# Mutating a minibinder against a Micrococcales protein

The target is a heavy metal-binding domain-containing protein from Micrococcales.

Target sequence: MANEIKIAASTSDPEMIRNLAASESPSVRLAIAENPSTPDDVLVRLARSNDMDVRLAASKRLPADQRGGGNVDWESLPLAERTPKIFMSTTVHNPDVRVRQTVGLVYGSSSKIAWGFNKQSDRLTAAMNAALLDLEQNALARRANAVVGITFAANSSVGSSATLLGSSEGIIVAGTAIILES

Starting binder sequence: STRDMPAKLILPDPKAKKFKTVELNAHVEFDEDGNIKRIDIKILKADDPEFAKEKMELIYEMVKVMAKNFV

Modelled complex:
Amino acid sequence: MANEIKIAASTSDPEMIRNLAASESPSVRLAIAENPSTPDDVLVRLARSNDMDVRLAASKRLPADQRGGGNVDWESLPLAERTPKIFMSTTVHNPDVRVRQTVGLVYGSSSKIAWGFNKQSDRLTAAMNAALLDLEQNALARRANAVVGITFAANSSVGSSATLLGSSEGIIVAGTAIILES
Amino acid sequence: STRDMPAKLILPDPKAKKFKTVELNAHVEFDEDGNIKRIDIKILKADDPEFAKEKMELIYEMVKVMAKNFV
Repeated sequence: MANEIKIAASTSDPEMIRNLAASESPSVRLAIAENPSTPDDVLVRLARSNDMDVRLAASKRLPADQRGGGNVDWESLPLAERTPKIFMSTTVHNPDVRVRQTVGLVYGSSSKIAWGFNKQSDRLTAAMNAALLDLEQNALARRANAVVGITFAANSSVGSSATLLGSSEGIIVAGTAIILES
Repeated sequence: STRDMPAKLILPDPKAKKFKTVELNAHVEFDEDGNIKRIDIKILKADDPEFAKEKMELIYEMVKVMAKNFV
């Protein structure tokens, strides 16, 4: 960990930079985002990181039109780094939201998390993001472009003293799919 | 800048073999770059306030993920 952070901060080897940019450690990813030798395509990937410090550091080095909105293949990112693209809100009424049509109730569910996650906090983030991405997919399938009134439910294994989320079936999310006025 | 994010969470209590609802407001403070600087959680309603207190660490982590997506 500490050795990887030092290497990430100083290396100029593009292969090593790409490998360390995929680290499960936010500290290693942050060191890559601040490394002067890091190529722009790596910075675009890091600007989509689920860690706010990593996103900030990478985005500072990108033109404004590439910050948070670049051409990122969302399916290639680790699940913990993928976020929904459509508008989502926990509230039903929002002053910035004009509803053209209410489509109806939609659900999302986390999928089983592949072995390989090493951090408990990353597993919760991955499960919540998976549920939100599934929710998005189901809303889009019903031709909606937003989901409002979102509620999260956790299963019985979430929050045990041994793990924050010990089961791959940890998160269910529900909301109301709508079509926003253009 | 700041925003308020109300949320409703449904959490399991395996000892009671029940799900318990927690309604909260997250007061989220952002820095100038749009990063989350601070989250203050206020419990508005809880089926079981002692359970909500016990689960505050989990609730905070869930709210952090929600704030990244919804604020």

Every structure and every effect on binding described here comes from computation, not from experiment.

## Mutant 1

The prediction is that Pro6→Phe + Leu11→Glu + Pro14→Glu + Phe70→Leu weakens binding. In the parent sequence, Phe70 on the binder's helix lies among target Met88, Thr90, Leu132, Ile150 and Phe152, while Pro6 on the binder's strand makes a backbone hydrogen bond to target Thr90. The mutant cannot be placed reliably on the target. Leucine may fill that largely nonpolar patch less well, but any of the mutations could be responsible. The starting binder remains the parent.

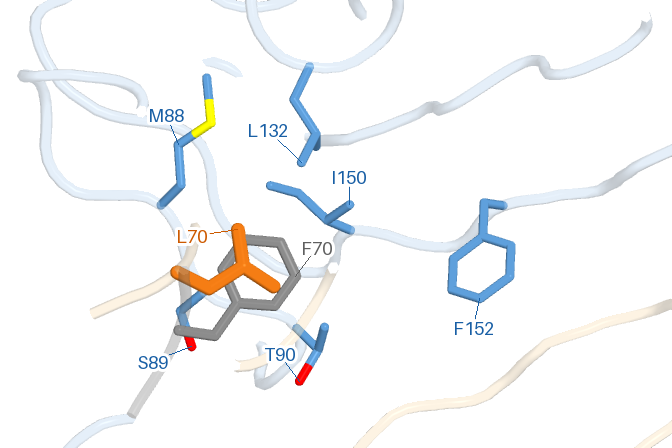
Phe70→Leu, with the old side chain in gray, the new one in orange and target residues, including Met88, Leu132 and Phe152, in blue. Here and below, any dashes link polar atoms that lie close in one sampled model; the text goes by what most predictions agree on, which may be fewer bonds.

## Mutant 2

The modelled interaction made by the Ile36→Val + Met56→Ile + Asn69→Trp mutant gains strength over the parent sequence. On the binder's helix, Asn69 touches only target Leu132, whereas Trp69 also reaches Pro84, Met88 and Leu133 and hydrogen-bonds to Asn129. An indole suits such a site, offering a broad nonpolar face and an NH donor.

Binder loop residue 36 loses its contact with target Met52, and residue 56 has no steady contact before or after. Tryptophan is therefore the likeliest contributor, although it is not tested alone and the binder shifts position. All three mutations are carried forward.

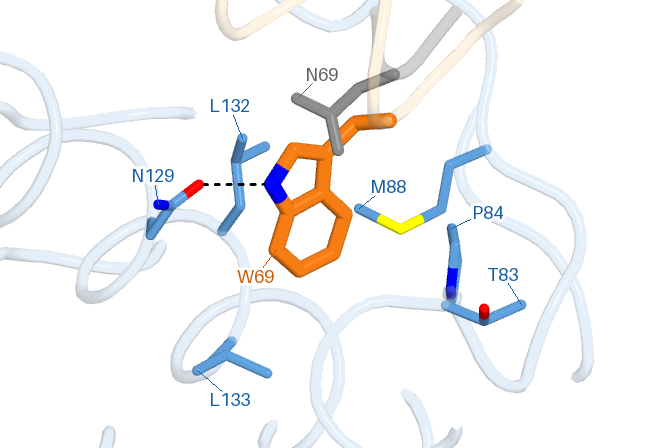
Asn69→Trp with target Pro84, Met88, Asn129, Leu132 and Leu133.

## Mutant 3

Leu9→Asn + Phe70→Arg is predicted to give a far poorer binder than the parent sequence. Both original side chains rest against target Phe152, and without them no dependable binding arrangement emerges. Burying an amide and a charge on this nonpolar surface is probably costly, though their effects cannot be separated. Neither is kept.

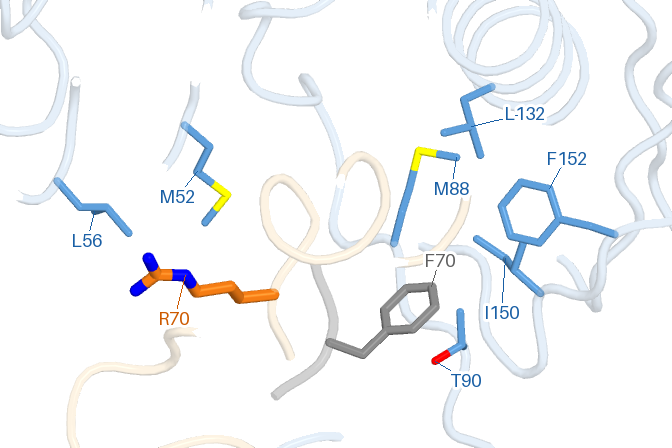
Phe70→Arg with target Met88, Thr90, Leu132, Ile150 and Phe152.

## Mutant 4

Carrying Glu61→Ile, the modelled complex appears more stable than that of the parent sequence. Glu61 on the binder's helix contacts target Ser121. Isoleucine keeps that contact and adds Leu124 on the same target helix as the binder resettles. The gain belongs to this one mutation, plausibly because a branched hydrocarbon is a better neighbor for leucine than a carboxylate is. Ile61 joins the parent sequence.

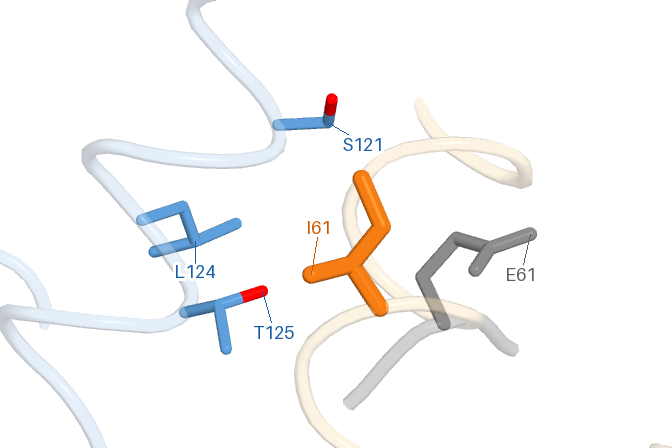
Glu61→Ile beside target Ser121, Leu124 and Thr125.

## Mutant 5

Introducing Leu9→Ile + Pro12→Tyr into the binder raises its predicted affinity. The binder's strand already pairs with target Phe152 and Ala154 through backbone hydrogen bonds, but Pro12 has no backbone NH to offer. Tyr12 extends the pairing, bonding to the backbones of target Ala154 and Ser156 while lying against Asn155.

In the shifted complex, binder Lys55 and Leu58 also reach target Ser156, whereas Ile9 only grazes Phe152. The longer pairing seems the best explanation for the gain, and both mutations are carried forward.

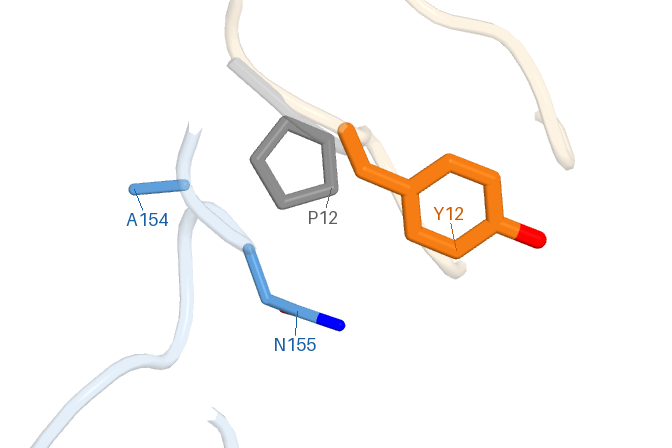
Pro12→Tyr near target Ala154 and Asn155, with the old binder overlaid on the new pose.

## Mutant 6

Asp13→His + Lys55→Asn + Ile61→His is expected to weaken binding greatly. Binder Lys55 and, faintly, Asp13 touch target Ser156, but their replacements make no steady contact. Binder Tyr12 also loses its backbone pairing with Ser156. His61 still meets target Ser121 and Leu124, though with a more polar side chain. Loosening around Ser156 and a poorer match to Leu124 may both contribute. The parent sequence stands.

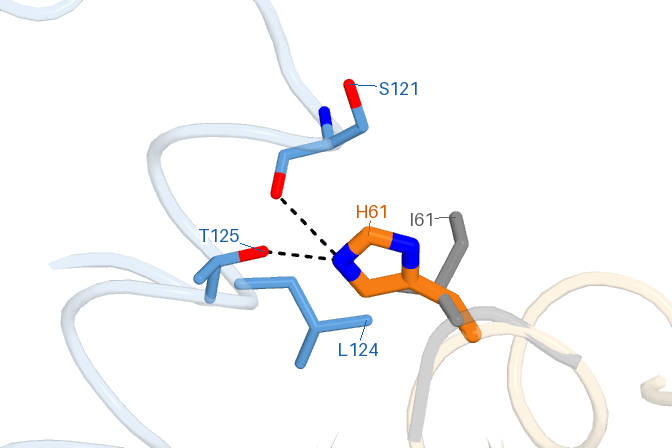
Ile61→His beside target Ser121, Leu124 and Thr125.

## Mutant 7

The computed interaction of the Lys55→Ala + Val65→Thr mutant loses much of the parent's strength. In the parent sequence, Val65 sits against Thr125 and Met128 of the target helix. Threonine has a similar shape but swaps a methyl for a hydroxyl, while alanine at 55 is probably too short to reach target Ser156. The mutant has no reliable placement against which to check these ideas, and it is dropped.

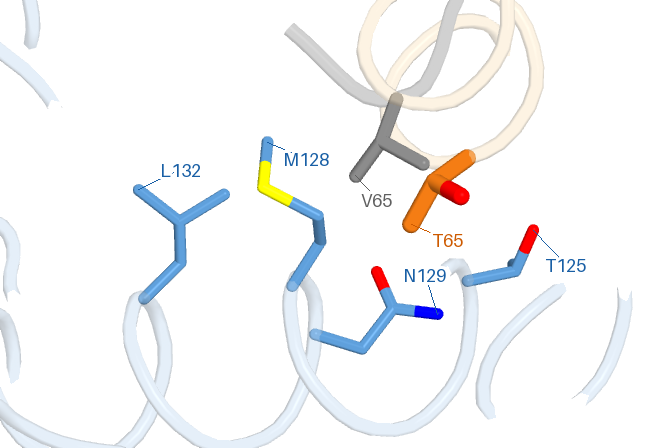
Val65→Thr near target Thr125, Met128 and Asn129, with the mutant overlaid on the earlier design's pose.

## Mutant 8

With Phe51→Tyr + Val71→Phe, the binder is predicted to be about on par with the parent sequence. Tyr51 on the binder's helix preserves the contact with target Ser156 and adds a hydrogen bond to it, while terminal residue 71 still has no steady partner. A new hydrogen bond need not help, since it may merely replace one to water. The parent is unchanged.

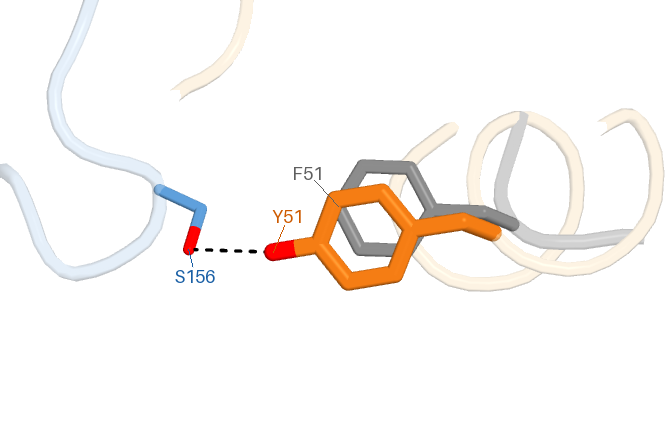
Phe51→Tyr next to target Ser156.

## Mutant 9

Carrying Ile10→Leu + Tyr12→Arg + Phe51→Leu + Met62→Leu, the modelled complex appears far less stable than the parent's. On the binder's strand, Leu10 reproduces the contacts of isoleucine, and Arg12 keeps the backbone bonds but leaves target Asn155. On its helix, Leu51 loses target Ser156, and Leu62 trades target Leu124 and Phe152 for Ile171. Intact strand pairing is evidently not enough, and the missing aromatic rings are plausible causes. None of these mutations is retained here.

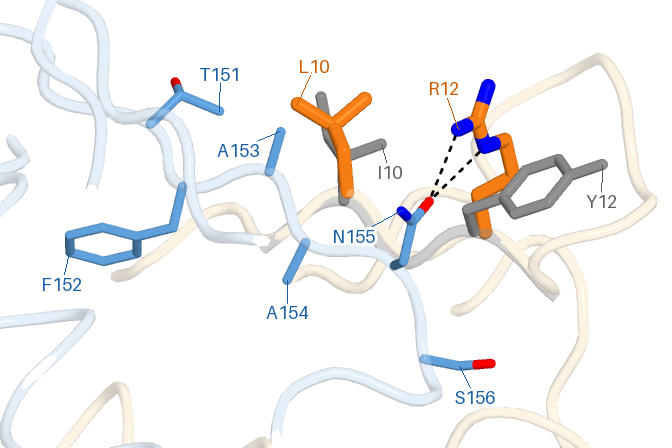
Ile10→Leu + Tyr12→Arg along target residues Thr151 to Ser156.

## Mutant 10

Introducing Phe51→Leu alone sharply lowers the binder's predicted affinity. Leucine only brushes target Ser156, and the binder shifts so that its Met62 leaves target Leu124 and its Met66 leaves target Met128. Since tyrosine is tolerated at 51, an aromatic ring there may help seat the whole helix. This mutation could also account for much of the loss in mutant 9. Phe51 stays.

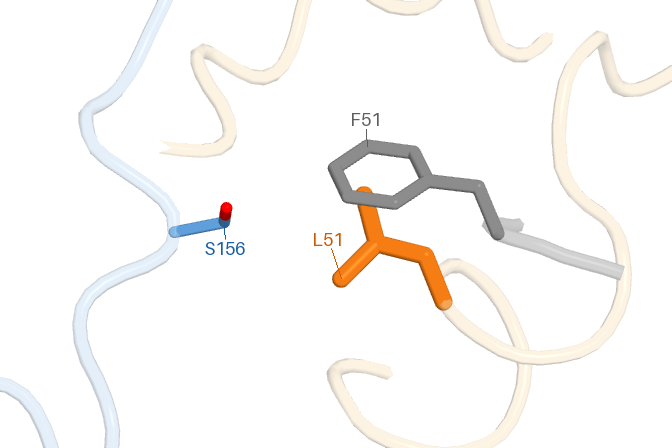
Phe51→Leu next to target Ser156.

## Mutant 11

The expectation is that Lys8→Leu + Glu32→Lys + Lys55→Ser weakens binding severely. Binder Leu8 still touches target Thr151 but lacks the backbone bond that Lys8 makes with Phe152. Ser55 gives up target Ser156, and loop residue 32 makes no steady contact either way. Every replacement of Lys55 so far accompanies a large loss, which suggests that its reach matters, although other mutations are always present. The parent sequence is kept.

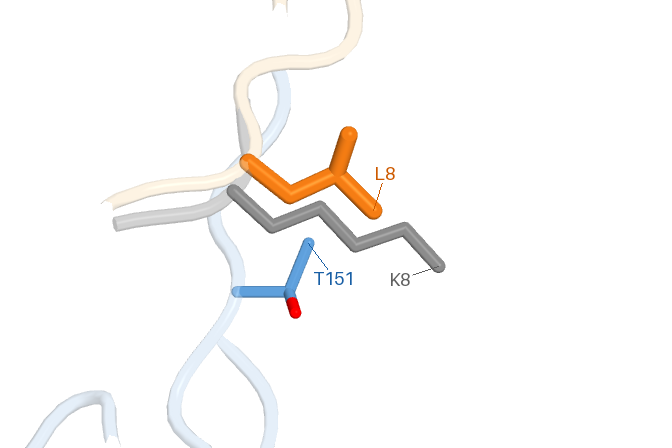
Lys8→Leu beside target Thr151.

## Mutant 12

The predicted interaction of the Tyr12→Lys + Pro14→Leu + Met66→Ile mutant is far weaker than the parent's. Like arginine, lysine at binder position 12 keeps the backbone bonds but loses target Asn155. Binder Leu14 now touches Asn155, Ile66 retains target Met128 and Phe152, and Leu58 slips off target Leu124. Losing the tyrosine ring or the flexible methionine may matter, but the contacts do not explain so large a drop. The mutant is set aside.

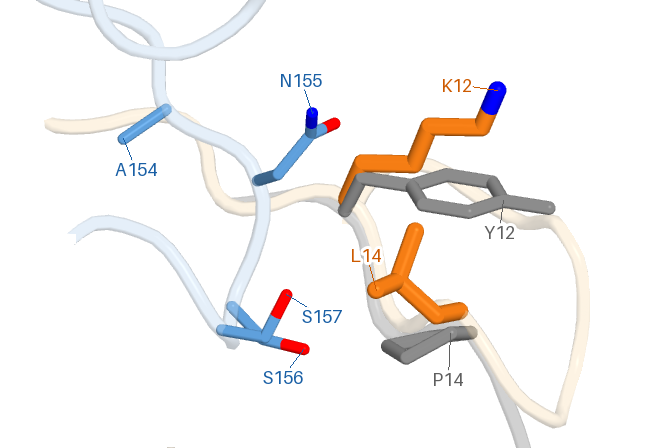
Tyr12→Lys + Pro14→Leu with target Ala154, Asn155, Ser156 and Ser157.

## Mutant 13

Ile9→Leu + Leu58→Met + Met62→Leu + Phe70→Met is predicted to make a better binder than the parent sequence. The restored Leu9 regains fuller contact with target Phe152, Met58 keeps target Leu124 and Ser156, and Leu62 holds target Met128 and Phe152 while releasing Leu124.

Met70 leaves the patch that phenylalanine occupies and touches target Ser89 instead. As the binder shifts, its Met66 moves from target Met128 to Leu132, its Val65 gains Asn129 and its Met5 gains Thr90. This looks like a collective repacking, for which no single mutation can be credited. All four are carried forward.

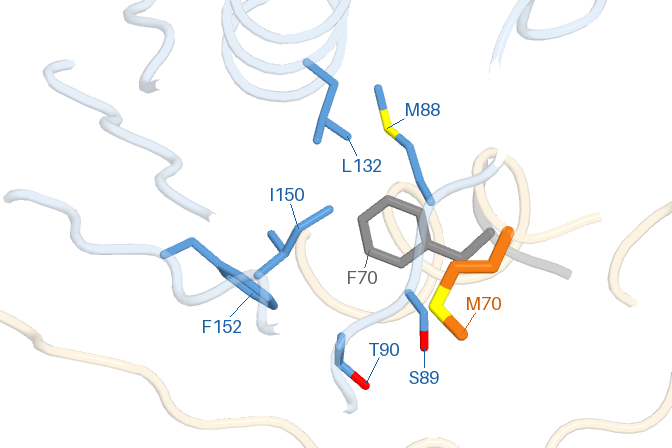
Phe70→Met with target Met88, Ser89, Thr90, Leu132, Ile150 and Phe152.

## Mutant 14

Carrying Lys8→Glu + Met58→Leu + Leu62→Val, the computed complex appears less stable than the parent's. Binder Glu8 keeps the strand contacts of lysine, and target Leu124 passes from binder residue 58 to Val62. Binder Met66 loses target Leu132 and Ile150, although Met70 gains Met88 and Thr90. Shorter side chains may seat the helix less well, but the charge reversal could also contribute. The parent sequence stays.

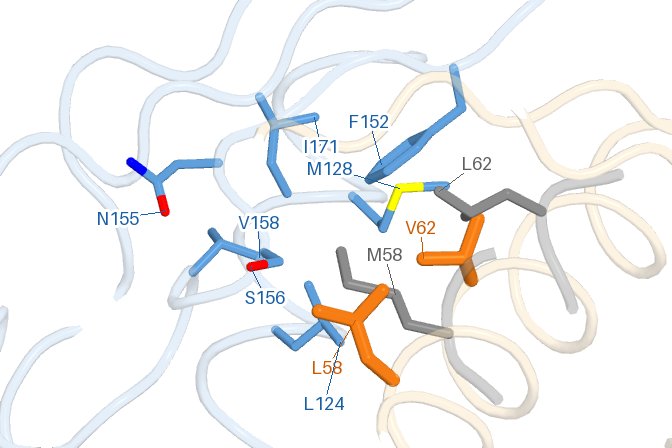
Met58→Leu + Leu62→Val with target Leu124, Met128, Phe152 and Ser156.

## Mutant 15

Introducing Ile61→Glu + Val65→Pro greatly lowers the binder's expected affinity. Glu61 still touches target Ser121 and Leu124, but reverses the favorable mutation of mutant 4. Pro65 keeps target Thr125 and Met128 while losing Asn129, and binder Met66 again leaves target Leu132 and Ile150. Proline cannot donate a helical backbone hydrogen bond, so it may distort this part of the helix. Neither mutation is kept.

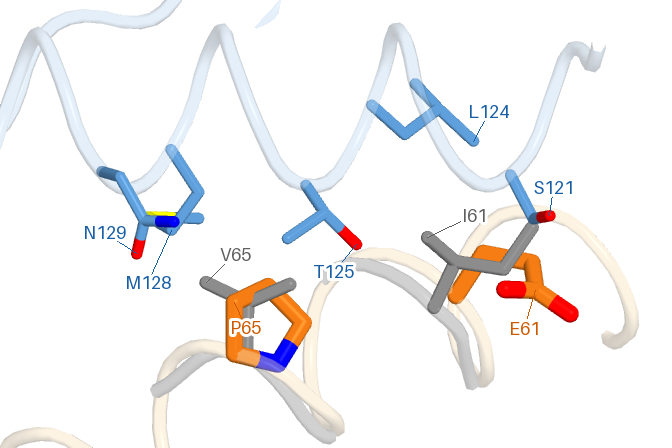
Ile61→Glu + Val65→Pro near target Ser121, Leu124, Thr125 and Met128, with the old binder overlaid on the new pose.

## Mutant 16

The prediction is that Leu11→Asn + Lys68→His weakens binding. Both original residues are peripheral, Leu11 skimming target Ala154 and Lys68 skimming target Pro84. His68 has no steady contact, while Asn11 meets target Ser156. Meanwhile binder Met58 loses Ser156 and binder Tyr12 loses Asn155, so the new contact may disturb more useful ones. The parent sequence is retained.

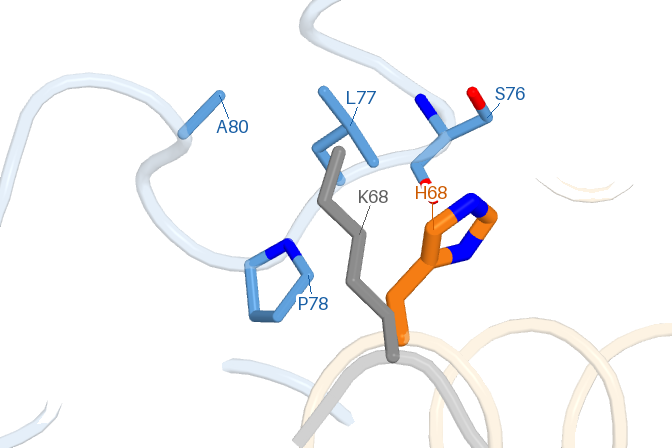
Lys68→His with target Ser76, Leu77, Pro78 and Ala80.

## What the target asks of a binder

The best design overall is mutant 13, which has a confidently modelled interface and is predicted to bind far better than the starting binder. Its net mutations are Pro12→Tyr + Ile36→Val + Met56→Ile + Leu58→Met + Glu61→Ile + Met62→Leu + Asn69→Trp + Phe70→Met.

Final binder sequence: STRDMPAKLILYDPKAKKFKTVELNAHVEFDEDGNVKRIDIKILKADDPEFAKEKIEMIYILVKVMAKWMV

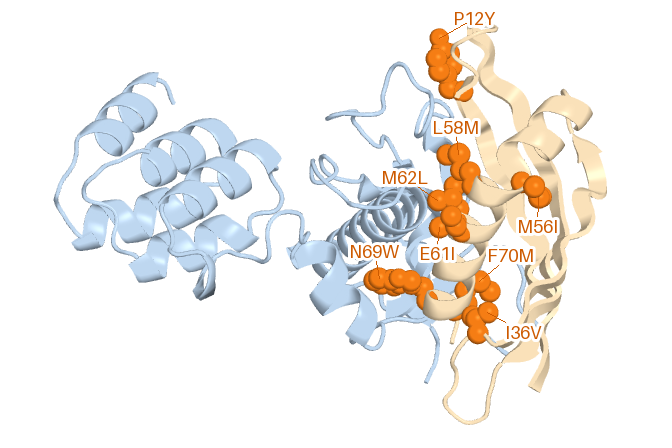
The whole final complex, with the target in pale blue, the binder in pale orange and the side chains that differ from the start as orange spheres.

The predictions favor a binder strand whose residues 8, 10 and 12 pair with the backbone of target Phe152, Ala154 and Ser156, with tyrosine at 12 also covering target Asn155. Beside target Ser156, they favor an aromatic ring at binder position 51 and, less certainly, lysine at 55.

Along the binder's helix, they favor a nonpolar face: Met58 and Ile61 against target Leu124, Leu62 and Val65 against target Met128, and Met66 against target Leu132, Ile150 and Phe152. Binder Trp69 spans target Pro84, Met88 and Leu133 and hydrogen-bonds to Asn129. Position 70 accepts phenylalanine, or methionine alongside repacked neighbors.

The clearest things to avoid in the binder are leucine at 51 and glutamate at 61, each isolated by a single mutation. Combined mutations also argue against proline or a basic residue at 12, short side chains at 55, threonine or proline at 65, and polar or charged residues at 9 and 70.